A leucine on a loop of the target, a putative chorismate mutase from Fusobacterium, offers a binder an oily side chain to wrap around. Helices flank the loop, and charged residues lie on either side of the leucine. The binder here is a nanobody (VHH).

Target sequence: MDKLEEYRKQMSEIDQKIASLFLTRMDLSIQIGNYKKEKNIPIYQEEREKIVLENIKKLTLKKKEQEYLEDFFLYLMSKSKEVQK

Starting nanobody: QVKLEESGGGLVQAGGSLRLSCAASERIPKLISAAWFRQAPGAEREFVAVIRVILDSRYYADSVKGRFTISRDNAKVTVYLQMNNLKREDTAVYFCAVIEATYDGGEVIYDPYWGQGTQVTVSS

The two are predicted to dock like this:
């Protein structure tokens, strides 16, 4: 197996894990949305989302990776809110 | 509060080897990552190597790939940097850093901690 084939295999295994975690996160978002409806809790919690986002950026000491994590989690949070509607 | 102490630095001839150690003052129950950075005189601190604990993955700066190996002792929170085939360009203060997860009432908080640094000097 050449080097590029090795990298592609490694990337595919990572992609599978990312996709599985994303779909699980979306399933949980749906469950959270159902609970909020049952308890009359508003879907939108902007202050909490900002706190969580700043905390997530601390998962790395590399500034460029902090920027990537911020963009990624903004997208994840937007999709979580979409499925809670 | 966790404190980090680097050791193992010193003066070494080009082509030689050193092993840096970073010991935590106490066990870090939720270690997220451990890393080495370095800072040469007049330069910005630059990334060297990282272990991301969840998948036990390791990543290296291009300048050290194949020469440096990051590792850790799972029984103790001690992080190592094995540096082989050292070059003059590797001369720097080497800093250990960790990211810990702390749980407070069901919330998670991630906190970075830095060591004081240890000098590595590579002579010709």
């Amino acid at each position: 197996m050449d080097k590029l084939e090795e990298y592609r295999k490694q990337m595919s295994e990572i992609d599978q894990k990312i996709a599985s975690l994303f779909l699980t996160r979306m399933d949980l978002s749906i469950q959270i949305g159902n609970y909020k409806k049952e308890k009359n809790i508003p879907i939108y919690q902007e202050e909490r989302e900002k706190i969580v986002l700043e905390n997530i950026k601390k998962l790395t000491l590399k500034k460029k990776e902090q920027e990537y994590l911020e963009d990624f989690f903004l997208y994840l949070m937007s999709k979580s809110k979409e499925v809670q509607k | 509060q966790v404190k980090l102490e680097e050791s193992g630095g010193g003066l070494v001839q080009a082509g030689g080897s050193l092993r840096l150690s970073c010991a935590a003052s106490e066990r870090i129950p939720k270690l997220i990552s451990a890393a080495w950075f370095r800072q040469a005189p007049g330069a910005e601190r630059e990334f060297v190597a990282v272990i991301r604990v969840i998948l036990d993955s390791r990543y290296y700066a291009d300048s050290v790939k194949g020469r440096f190996t990051i590792s850790r002792d799972n029984a103790k929170v001690t992080v190592y940097l094995q540096m082989n085939n050292l070059k003059r360009e590797d001369t720097a203060v080497y800093f250990c850093a960790v990211i810990e997860a702390t749980y407070d009432g069901g919330e998670v908080i991630y906190d970075p901690y830095w060591g004081q640094g240890t000098q590595v000097t590579v002579s010709s």

Numbering runs sequentially along each chain and follows no antibody scheme. All structures and outcomes here are computed predictions, and none has been checked by experiment.

That leucine is L61, and at the start it meets the nanobody's framework residues F37 and W114 and its CDR3 residue I99. Also in CDR3, Y110 lies against the target's N55, K58 and L59, V108 and Y110 make backbone hydrogen bonds to N55, and E107 pairs with the target's R48. Elsewhere on the nanobody, I32 rests on the target's L59, F47 on its K62, and R52 pairs with its E65. Each mutation is made in the working design, the best one so far, and is carried forward only if it improves predicted binding.

The Y110→H variant will presumably bind more weakly than the starting nanobody. Histidine offers a smaller, more polar ring than the tyrosine that covers the target's N55, K58 and L59, so it may shield the leucine less well. This is an inference, since the variant cannot be placed on the target with confidence.

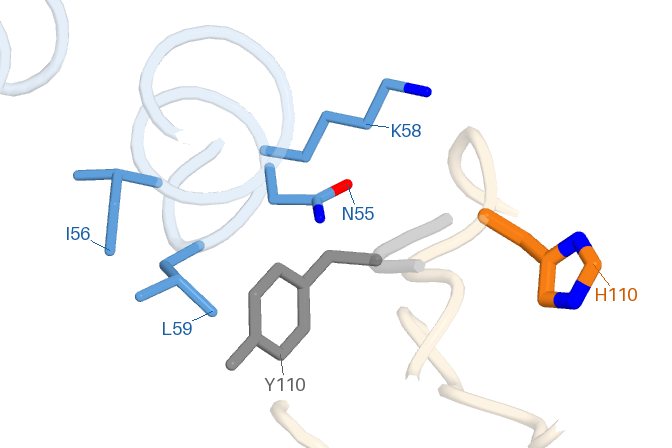
Y110→H, with the old side chain in gray, the new one in orange, and the target's N55, I56, K58 and L59 in blue. Only one of the repeated predictions is pictured each time, with dashes for its possible hydrogen bonds; the text counts only contacts that most of the models share.

For I99→L, the predicted outcome is a loss of affinity. Isoleucine fits against the target's K58, L59, T60 and L61, while the leucine design has no reliable bound structure. The two side chains are equal in size but branch at different carbons, which suggests that shape matters here.

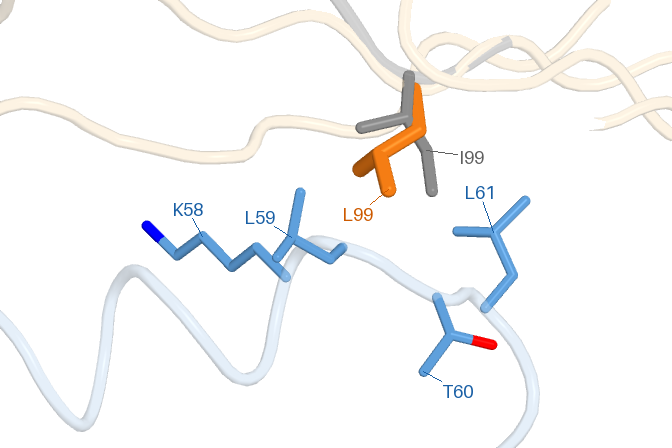
I99→L, with the variant laid onto the earlier design's pose beside the target's K58, L59, T60 and L61.

With I109→F in CDR3, the nanobody is expected to bind the target more avidly. Both the isoleucine and the phenylalanine only graze the target's N55, so the contacts do not explain the gain. F109 becomes part of the working design.

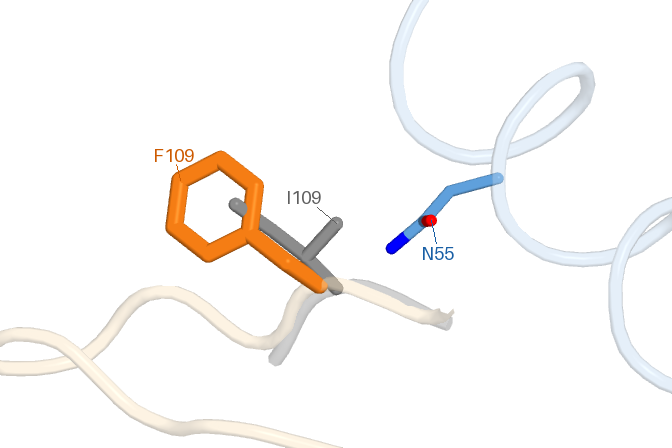
I109→F beside the target's N55.

When S33→G is introduced into CDR1 of the working design, predicted binding is greatly weakened. Serine merely brushes the target's L59, yet with glycine the nanobody's placement becomes uncertain. So light a contact hardly accounts for the loss. Glycine frees the backbone, and it may loosen a conformation that serine supports.

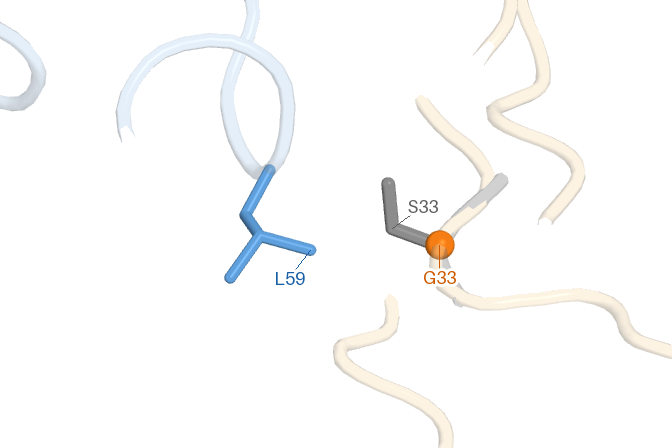
S33→G beside the target's L59.

The Y110→W variant is predicted to bind far more weakly than the working design. Tyrosine combines packing on the target's N55, K58 and L59 with a backbone hydrogen bond to N55, and no dependable complex emerges with tryptophan. Its larger double ring may not fit while the backbone stays close enough to make that bond.

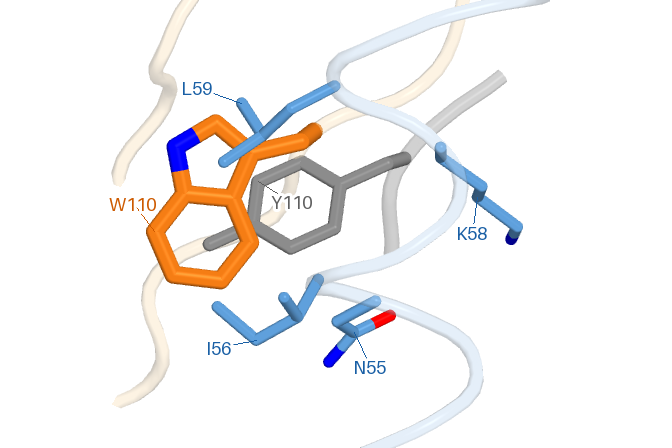
Y110→W with the target's N55, I56, K58 and L59.

For I99→L, now made alongside F109, the computed outcome is a large loss of affinity. In this working design isoleucine sits against the target's L59, T60 and L61, and leucine again leaves the binding mode unresolved. A loss in both backgrounds strengthens the inference that hydrophobicity alone is not enough at this position.

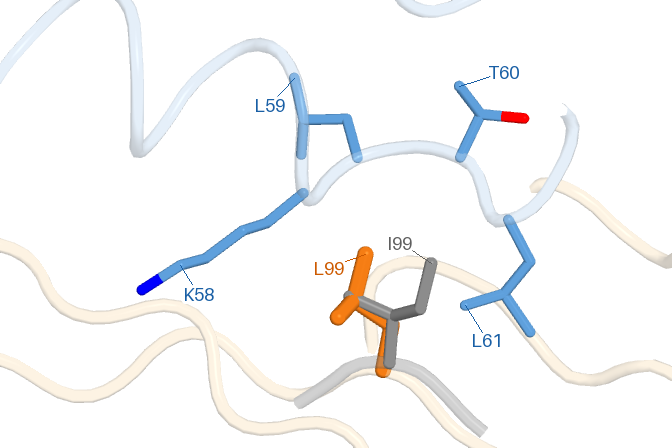
I99→L with the target's K58, L59, T60 and L61.

With R52→S in CDR2, the nanobody is predicted to hold the target much less tightly. Arginine forms a salt bridge with the target's E65, and serine has neither the charge nor the reach to replace it. The variant finds no convincing position on the target, so this pairing probably helps anchor the nanobody.

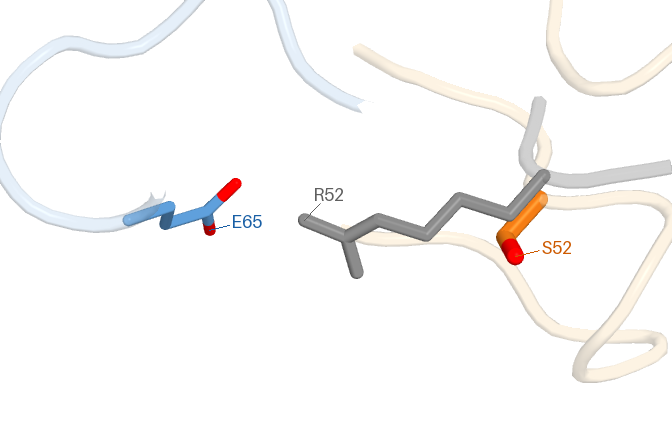
R52→S beside the target's E65.

When E107→L enters the working design, modelled binding is weakened. Glutamate complements the positive charge of the target's R48, which an uncharged leucine cannot do. Loss of that salt bridge is the likely cost, although the new complex is too uncertain to show what leucine touches.

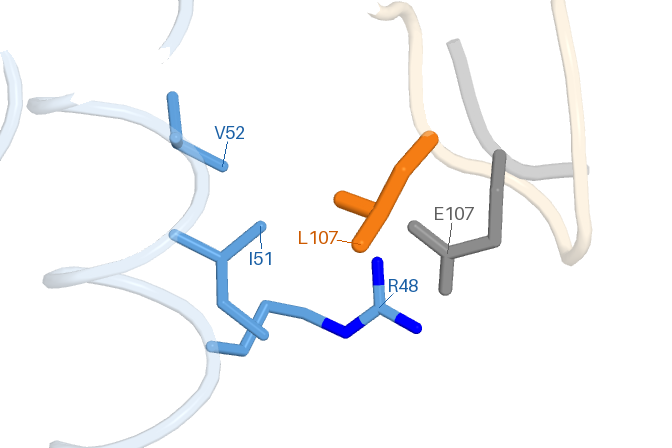
E107→L with the target's R48, I51 and V52.

The I99→G variant is expected to show much weaker binding than the working design. Glycine removes the whole side chain that lay against the target's L59, T60 and L61, and no trustworthy arrangement remains. A gap in the hydrophobic centre of the interface, a more flexible CDR3, or both could be responsible.

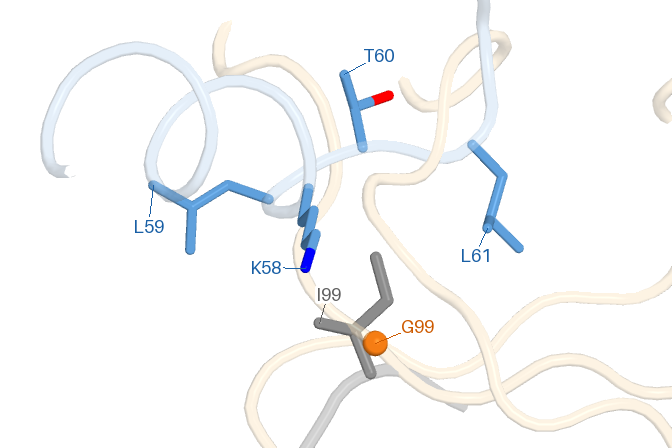
I99→G, with the variant laid onto the earlier design's pose near the target's K58, L59, T60 and L61.

For I99→W, the prediction is a drop in affinity. Tryptophan brings more nonpolar surface than isoleucine, but its contacts cannot be assigned with confidence. The space beside the target's L59, T60 and L61 is probably poorly shaped for a broad, rigid ring, and extra surface helps only when it fits.

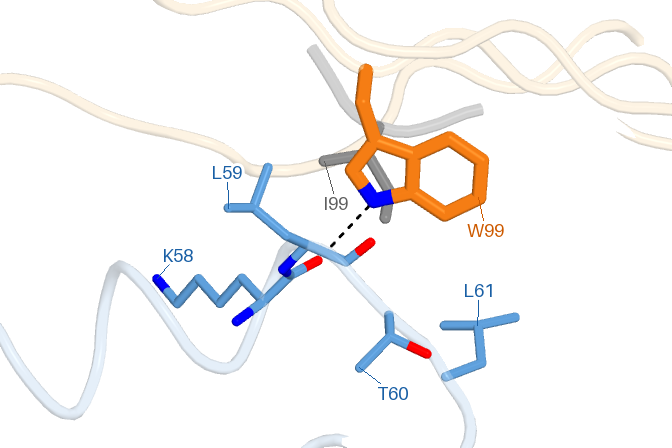
I99→W with the target's K58, L59, T60 and L61.

With Y59→E in its CDR2, the nanobody is predicted to bind more avidly. Tyrosine scarcely reaches the target's K62, whereas glutamate forms a salt bridge with it. There are costs: the new E59 lies near the target's negative E65, the nanobody's R52 now lies near the positive K62, and its I32 loses contact with the target's L59. The salt bridge appears to outweigh these, and E59 joins F109 in the working design.

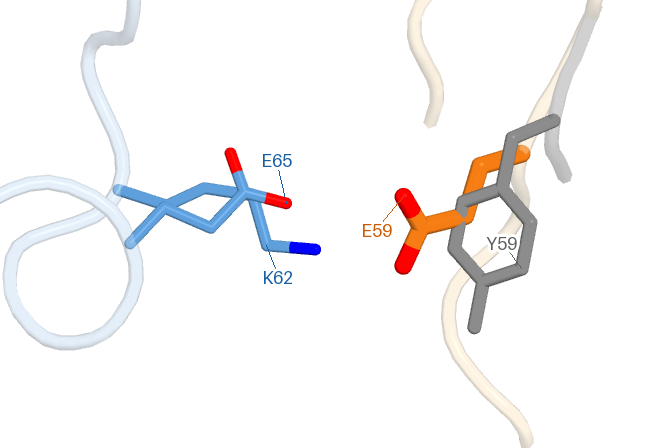
Y59→E with the target's K62 and E65.

When E59→S is made in this working design, computed binding is weakened. Serine keeps no lasting contact with the target, so both the salt bridge to K62 and the like charge near E65 disappear. The nanobody's Y110 also loses its backbone hydrogen bond to the target's N55. The result suggests that glutamate contributes something of its own, beyond removing the tyrosine's bulk.

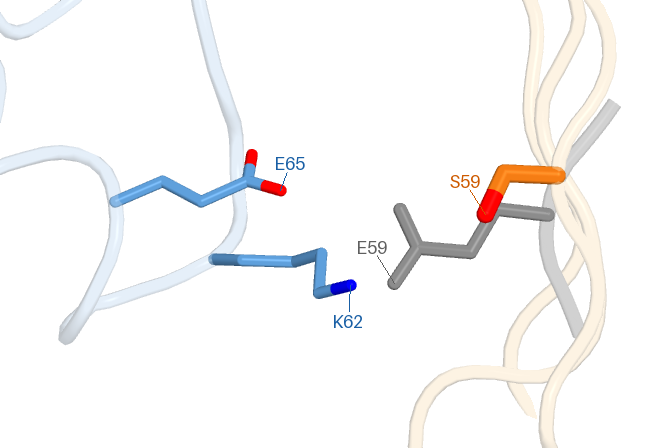
E59→S with the target's K62 and E65.

The Y110→W variant, this time built with E59 present, is expected to bind far more weakly than the working design. Tyrosine's contacts with the target's N55, K58 and L59 again give way to an ill-defined complex. The added salt bridge elsewhere does not seem to compensate for a poorly fitting ring here.

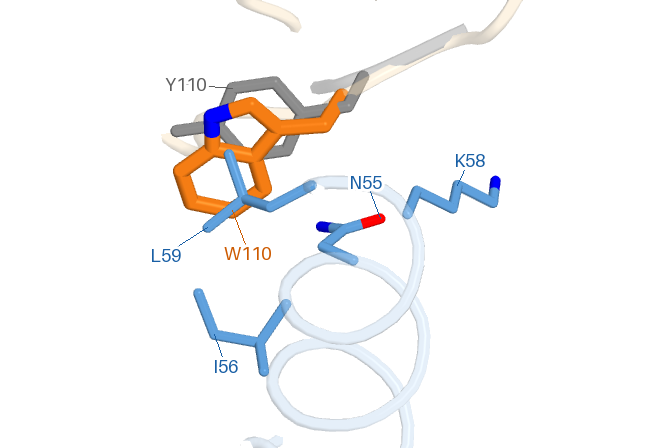
Y110→W near the target's N55, I56, K58 and L59.

For Y110→L, the predicted outcome is a steep fall in affinity, with no clear bound arrangement. Leucine is hydrophobic, but it lacks the flat ring and hydroxyl of the tyrosine that spans the target's N55, K58 and L59. Taken with histidine and tryptophan, it suggests that this surface suits tyrosine's particular size and shape.

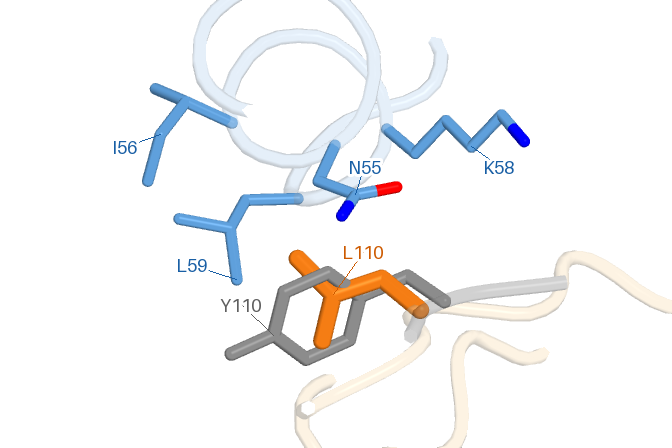
Y110→L with the target's N55, I56, K58 and L59.

With E107→F, the nanobody is modelled as binding less avidly. Phenylalanine trades the salt bridge for packing against the target's R48, I51 and V52. The nanobody's G106 gains a backbone hydrogen bond to R48, while its Y110 gains contact with the target's I56 and loses the backbone hydrogen bond to N55. The new contacts apparently do not repay the lost polar ones, in keeping with the result for leucine at this position.

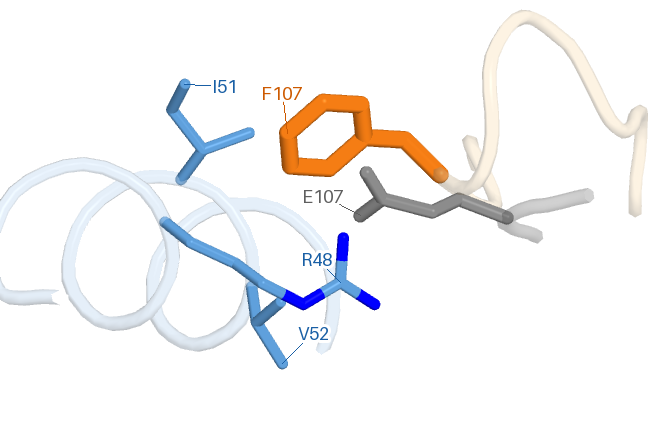
E107→F, with the old binder laid onto the new pose beside the target's R48, I51 and V52.

When F109→M is introduced, predicted binding is left essentially unchanged. The flexible methionine settles against the target's N55, which phenylalanine only skims, but the closer contact brings no clear benefit. The working design keeps F109.

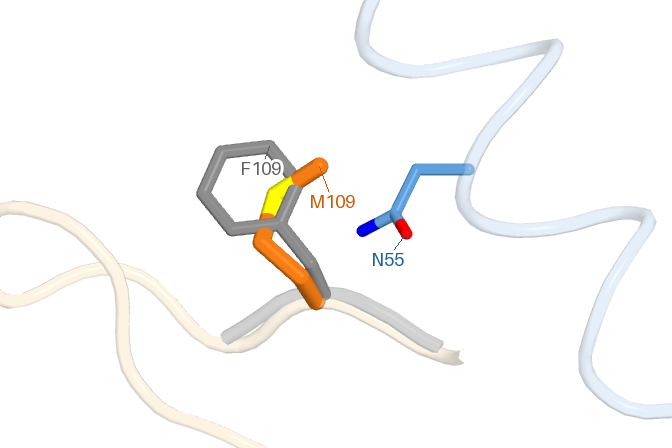
F109→M beside the target's N55.

The F109→Y variant is predicted to show weaker binding than the working design. Both rings make only glancing contact with the target's N55, which leaves the loss unexplained. Tyrosine differs by a single hydroxyl, so one possibility is that a polar tip is unwelcome in this part of CDR3.

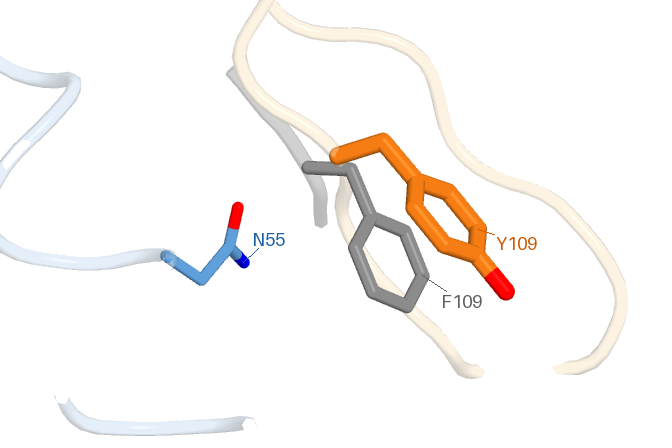
F109→Y beside the target's N55.

For I99→V, the predicted outcome is a gain of affinity. Isoleucine here touches the target's K58, L59, T60 and L61. Valine keeps L59 and L61, and the nanobody's P112 now comes to rest on K58. Valine is one carbon smaller but shares isoleucine's branch next to the backbone, which leucine, glycine and tryptophan all lack. It may preserve the essential shape while letting CDR3 seat more comfortably, and V99 is carried forward.

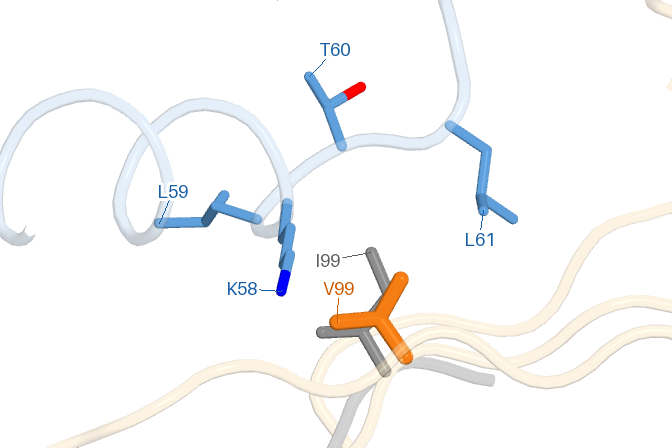
I99→V with the target's K58, L59, T60 and L61.

The best design overall is Y59→E + I99→V + I109→F. It is predicted to bind far better than the starting nanobody, with moderate confidence in its modelled interface.

Final nanobody: QVKLEESGGGLVQAGGSLRLSCAASERIPKLISAAWFRQAPGAEREFVAVIRVILDSREYADSVKGRFTISRDNAKVTVYLQMNNLKREDTAVYFCAVVEATYDGGEVFYDPYWGQGTQVTVSS

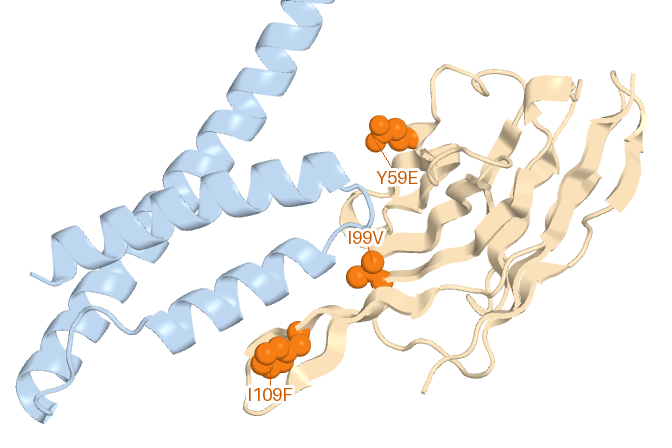
The whole final complex, with the target in pale blue, the nanobody in pale orange, and the side chains changed by Y59→E + I99→V + I109→F as orange spheres.

Against this target, the predictions favor a closely fitted hydrophobic centre. In the final model, the nanobody's F37, A97, V99 and W114 surround the target's L61, and its I32, V99 and Y110 cover the target's L59. Nanobody position 99 does best with a small side chain branched next to the backbone, valine ahead of isoleucine. Position 110 favors tyrosine over every replacement tried, and together with V108 it supplies backbone hydrogen bonds to the target's N55. Position 109 favors phenylalanine or methionine, for reasons the contacts do not reveal.

Around that centre, the predictions favor complementary charges on the nanobody: glutamate at 107 for the target's R48, glutamate at 59 for its K62, and arginine at 52 for its E65. They argue against exchanging these salt bridges for serine or hydrophobic bulk, against glycine at 33 or 99, and against leucine or tryptophan at 99 or 110, where the shape of a side chain seems to count for more than its hydrophobicity.